User: A phenylalanine stands out near one end of a helical site on L-2-amino-thiazoline-4-carboxylic acid hydrolase from Candidatus Thorarchaeota.

The target is: MTENQHYPLEEWLESFYQSEKRHLMEKATILYALEKNFGVGVREIVREERAKSVHSQWIAIAKQTAGTSIKDLIETLWAPLQQKGILRYEVIETKEEKTCLKVTSCLFARLAEELNIPSDWGYDLYCSDDEHMVRGFNQRMKFSRSKTLMEGHDCCDHCYHMT

The starting minibinder is: DSDELKKKYVRFLVMFADREVDEVLENGDFDDRDDLREALRDAMKDYIKKKKIKLSKKAQRKLVSYMVNILFDGADVEIDLDGDDD

Predicted starting complex, target first:
């Protein structure tokens, strides 16, 4: 355990961080140029295209999972990210048809801050995906959130409930 | 008409940048504009074929050059999509 934590996980996470940093910087530079040349509607196009892509991806993921409960969503989406060190979350409420969690650390929010990506761009490139992941994973699952680390809050306050 | 074509190109570039450019840049180090241009041209042709997008070769060349210039020179690079008709 300690050797894996000190060598393979740190190296993998550092490599992932540098790769994601490069990808975000390049993507943002292209999107800034598009916005400068073609106007504010570029962000709406980004949101629309990501919504379609992410929703379709998570429909496919749902077909490959054993179930599509809130627990299954957390085990499919959030638990692996925490295990890899990409983010940290705490489950703060669990009821039969409702679970709330609190994201207290997020590599993507940190990257956006380091690269001086405006928070609304960072939200559109990362955080906005979450509702489309949920909707694709289970149509009866509702997602709500009022705070994000990307926007400068102290956490992301995710709640999921079944309808 | 001209606004619809502009929106088509912008949507194409957003999708291409989001889905394809990372893979191109991951597979090579591009210190030379001509090497990057060729790699992006090939990736754009493959993407257009895969997605059944209709985009003229003149437009492809223009959009590839635009992306090369952005990646080398930064976000202040300009393009005029309507000004290249001969």

How do they meet?

Reply: Binder helices 1 and 3 cover target I30, L34, F38 and I45, while a loop follows target K36 and N37. All structures and outcomes here are computed, with no experiment behind them. Each variant makes substitutions in the binder, starting from the best design so far, and only improvements carry forward.

User: Explain how R to K at position 11 with D to F at position 22 changes binding.

Reply: It erodes predicted binding. The shorter K11 keeps a salt bridge to target E49 but loses E48 and I45. F22 adds packing against target E26 and K27, apparently without compensating.

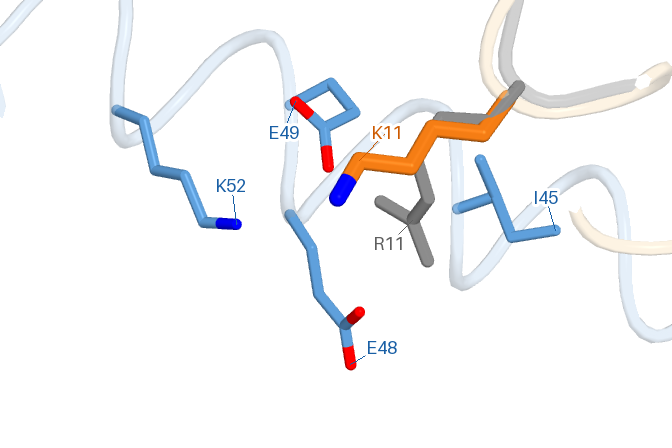
R to K at position 11 near target I45, E48 and E49, with the old side chain gray, the new orange and target residues blue. Here and below, any dashes link polar atoms that lie close in one sampled model; the text follows the consensus of the predictions, so the two can differ.

User: Do V to W at position 10, D to K at position 18 and A to R at position 75 reduce binding?

Reply: Yes, predicted binding falls sharply, and the binder cannot be placed reliably. Tryptophan may crowd target F38 and I45, and lysine may repel target K27 and R50, which paired with binder D18.

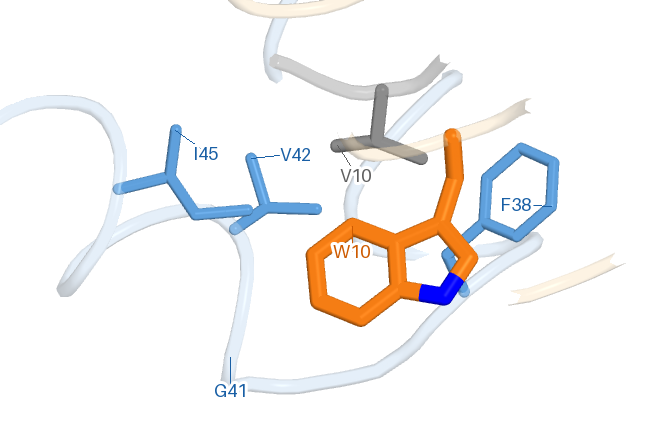
V to W at position 10 near target F38, V42 and I45.

User: Do D to L at position 22 and D to Y at position 76 give the target a stronger partner?

Reply: No, a weaker one is predicted. L22 adds packing on target E26 and K27, but Y76 merely rests against target K36, giving up a salt bridge.

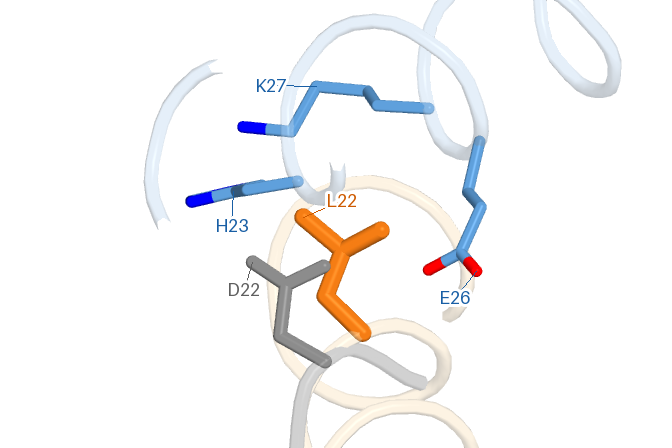
D to L at position 22 near target H23, E26 and K27.

User: How do R to H at position 19 and Y to F at position 66 change binding?

Reply: They boost predicted binding, giving the best design so far. H19 loses a hydrogen bond to target S53. F66 trades hydrogen bonds to target A33 and N37 for packing, and binder M67 reaches target I30. Nonpolar contact may suit this patch, though neither substitution is isolated.

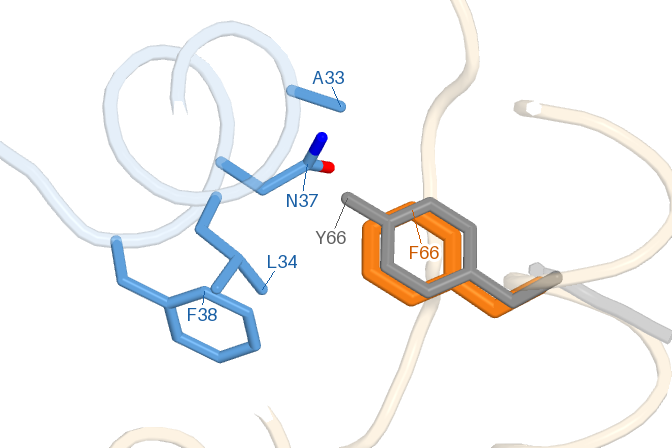
Y to F at position 66 near target A33, L34 and N37.

User: Do V to L at position 21, E to D at position 26 and I to Y at position 79 reduce binding?

Reply: No, predicted binding increases, and all three carry forward. The longer L21 reaches target E26. D26 keeps a hydrogen bond to target H23 but loses a salt bridge to target R22, which gains a backbone hydrogen bond with binder L25. Y79 preserves contact with target N37 and F38.

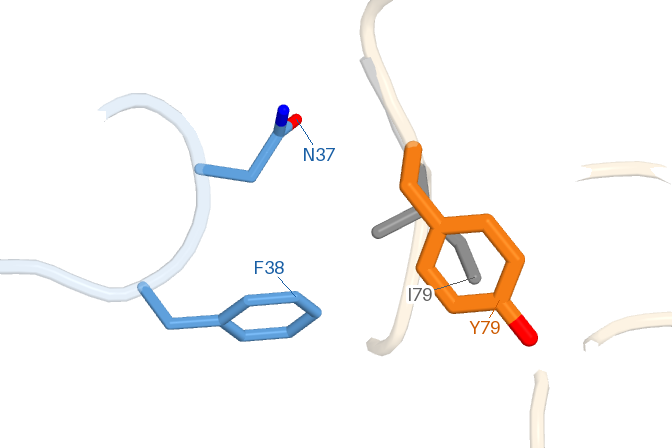
I to Y at position 79 near target N37 and F38.

User: Do D to F at position 22 and D to E at position 26 make a stronger partner than the best design so far?

Reply: No, the modelled partner is weaker. F22 cannot keep aspartate's hydrogen bond to target H23. Binder E26 regains target R22, but binder L25 loses its contacts with target R22 and H23.

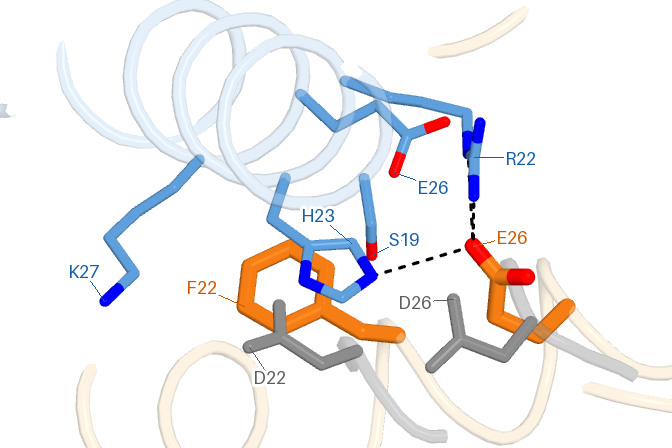
D to F at position 22 and D to E at position 26 near target R22, H23 and K27.

User: What do K to L at position 6 and E to S at position 78 do to binding?

Reply: They greatly erode predicted binding. L6 still touches target F38, and S78 gains a hydrogen bond to target N37. Some distant contacts around target R22 and H23 disappear, but the local changes don't explain the drop.

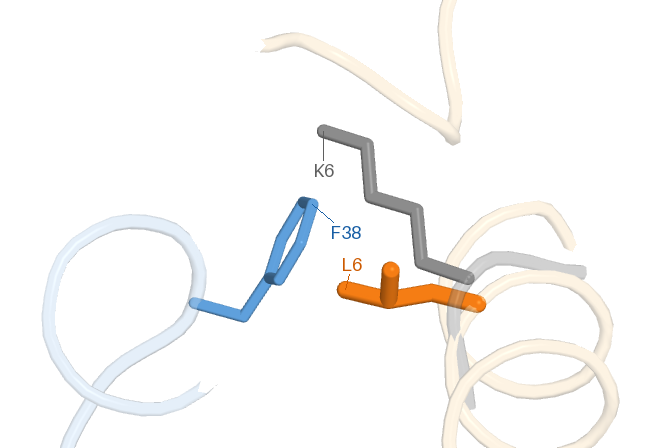
K to L at position 6 near target F38.

User: Do L to K at position 21 and F to V at position 66 weaken binding?

Reply: No, predicted binding roughly holds, so the best design so far stands. K21 forms a salt bridge with target E26 and lies along K27 and I30, perhaps offsetting the smaller V66's loss of target N37 and F38.

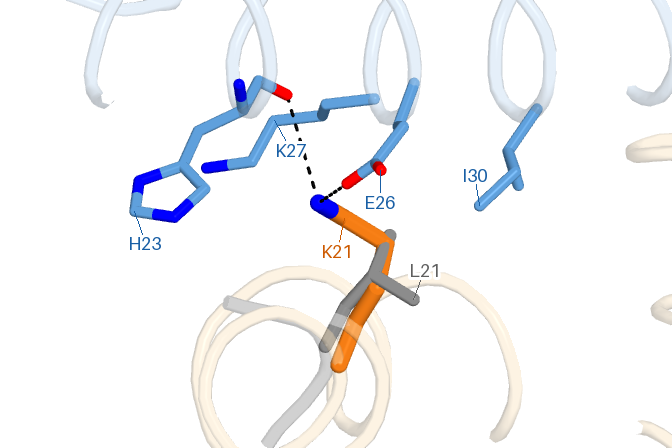
L to K at position 21 near target E26, K27 and I30.

User: Check whether L to D at position 5 with L to F at position 81 makes a stronger partner.

Reply: No, an equivalent one is predicted, and neither is kept. Position 5 makes no lasting target contact either way. F81 sits more fully against target F38, without evident benefit.

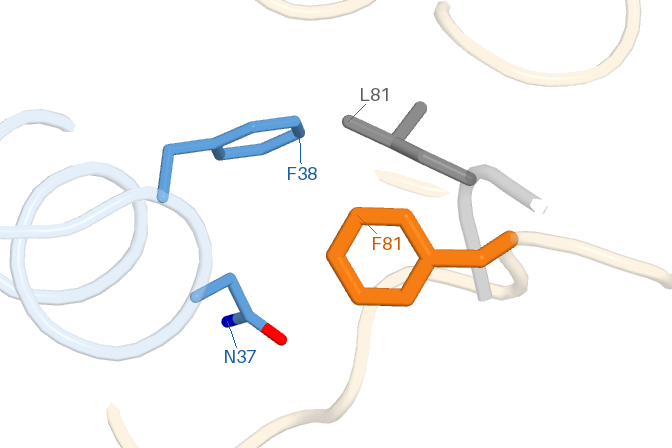
L to F at position 81 near target N37 and F38.

User: Explain how D to N at position 18 with L to A at position 25 affects binding.

Reply: It leaves predicted binding about as is. N18 replaces salt bridges to target K27 and R50 with a hydrogen bond to R50, and A25 only grazes the target. New salt bridges from binder D22 and D26 to target K27 and R22 may compensate.

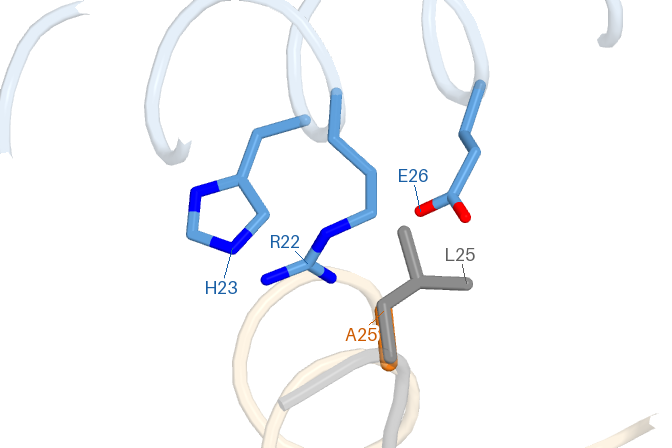
L to A at position 25 near target R22, H23 and E26.

User: Do D to E at position 29 and D to E at position 76 reduce binding?

Reply: Yes, a large loss is predicted. E29 loses a marginal contact with target R22, while E76 still pairs with target K36. Binder A75 and Y79 lose target Y32 and F38 respectively, so the extra length may unsettle the loop.

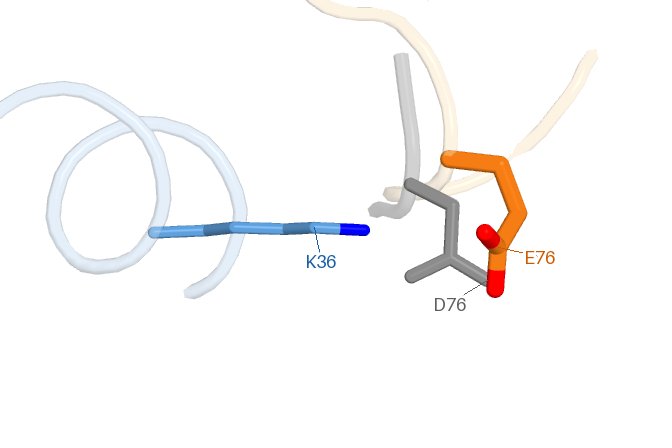
D to E at position 76 near target K36.

User: Does the target get a stronger partner from I to M at position 70 and G to P at position 74?

Reply: No, a much weaker one is expected. M70 keeps target I30 but exchanges T29 and A33 for L34, and P74 loses a faint contact with target T29. Rigid proline may also distort the loop.

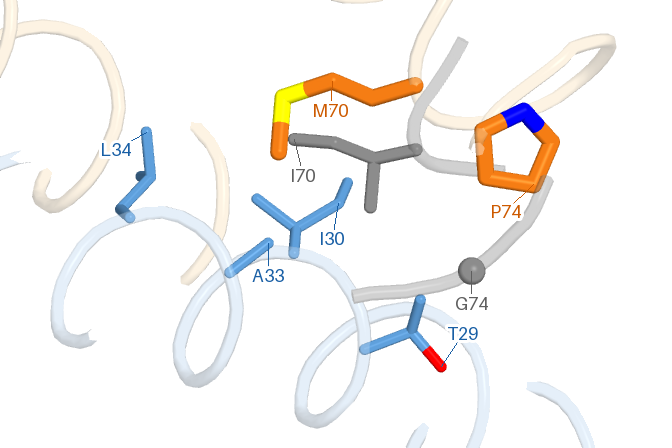
I to M at position 70 and G to P at position 74 near target T29, I30, A33 and L34.

User: How does binding respond to V to A at position 10 and D to N at position 22?

Reply: Predicted binding improves, making this the best design so far. A10 keeps target F38 while releasing V42 and I45, and binder Y9 now reaches F38. N22 retains the hydrogen bond to target H23, and its neutrality may help beside acidic target E26. Either substitution could be responsible.

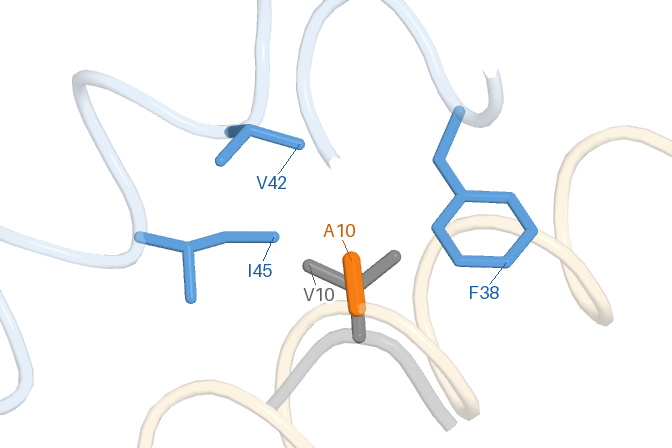
V to A at position 10 near target F38, V42 and I45.

User: Do L to F at position 71 and V to G at position 77 reduce binding?

Reply: Yes, computed binding declines. F71 keeps target E26 but loses I30. G77 loses the backbone hydrogen bond to target N37, possibly because glycine loosens the loop.

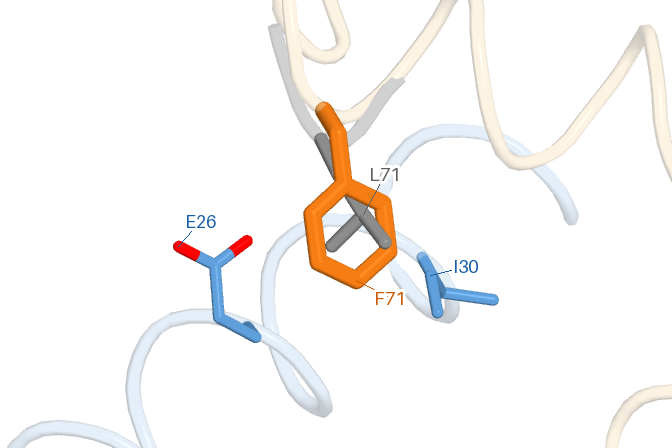
L to F at position 71 near target E26 and I30.

User: Is a variant with N to L at position 22 and E to Y at position 78 a stronger partner?

Reply: No, it is predicted to be far weaker. L22 touches target H23 but cannot replace the amide's hydrogen bond. Y78, like the glutamate before it, only brushes target N37, leaving its role unclear.

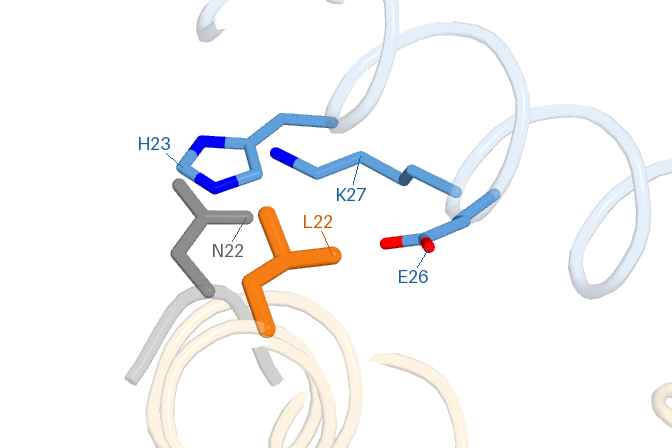
N to L at position 22 near target H23, E26 and K27.

User: Explain what I to K at position 70 and D to E at position 76 do to binding.

Reply: They severely erode modelled binding. K70 abandons target T29, I30 and A33, a patch probably unsuited to charge, and E76 loses the salt bridge to target K36.

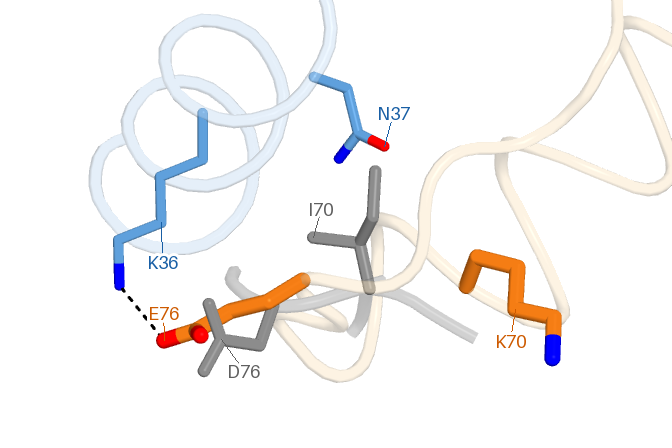
I to K at position 70 and D to E at position 76 near target K36 and N37, with the old binder overlaid on the new pose.

User: Do F to M at position 66 and L to D at position 71 reduce binding?

Reply: Yes, predicted binding drops steeply, and the binder shifts. M66 keeps target F38 but loses A33, L34 and N37. D71 replaces packing on target E26 and I30 with a negative charge that E26 probably repels.

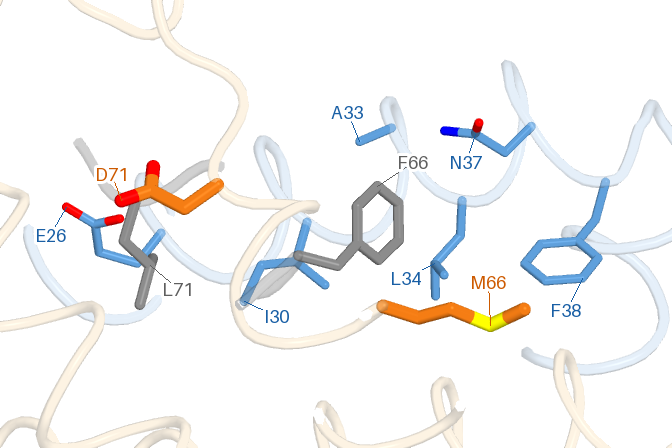
F to M at position 66 and L to D at position 71 near target E26, I30, L34 and F38.

User: Which design is best overall?

Reply: The variant carrying A10, H19, L21, N22, D26, F66 and Y79, which is predicted to bind far better than the start.

Its sequence is: DSDELKKKYARFLVMFADHELNEVLDNGDFDDRDDLREALRDAMKDYIKKKKIKLSKKAQRKLVSFMVNILFDGADVEYDLDGDDD

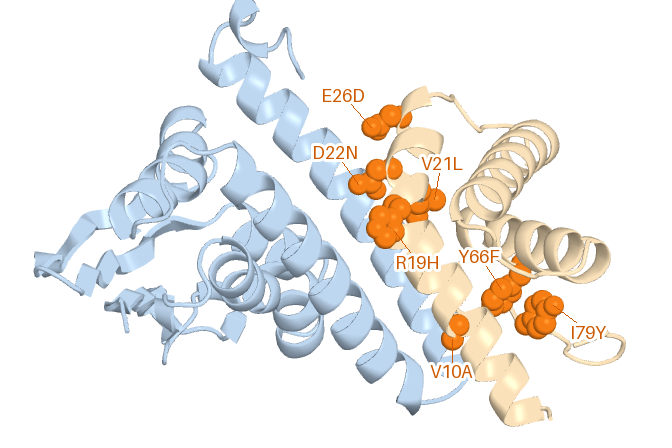
The final complex, with the target pale blue, the binder pale orange and substituted side chains as orange spheres.

User: What does this target want from a binder?

Reply: The predictions favor a nonpolar center, with binder L21, I70 and L71 around target I30, binder L13 and F66 against target L34, and binder A10 and Y79 beside target F38. Polar contacts surround it. Binder R11 pairs with target E48 and E49, binder D76 pairs with target K36, and the loop backbone bonds to target N37. Short polar side chains at binder positions 22 and 26 suit target H23.

The predictions disfavor large hydrophobic residues at binder position 22, charge at 70 or 71, and replacing D76 or E78 in the loop. Because every variant combines substitutions, these preferences remain inferences.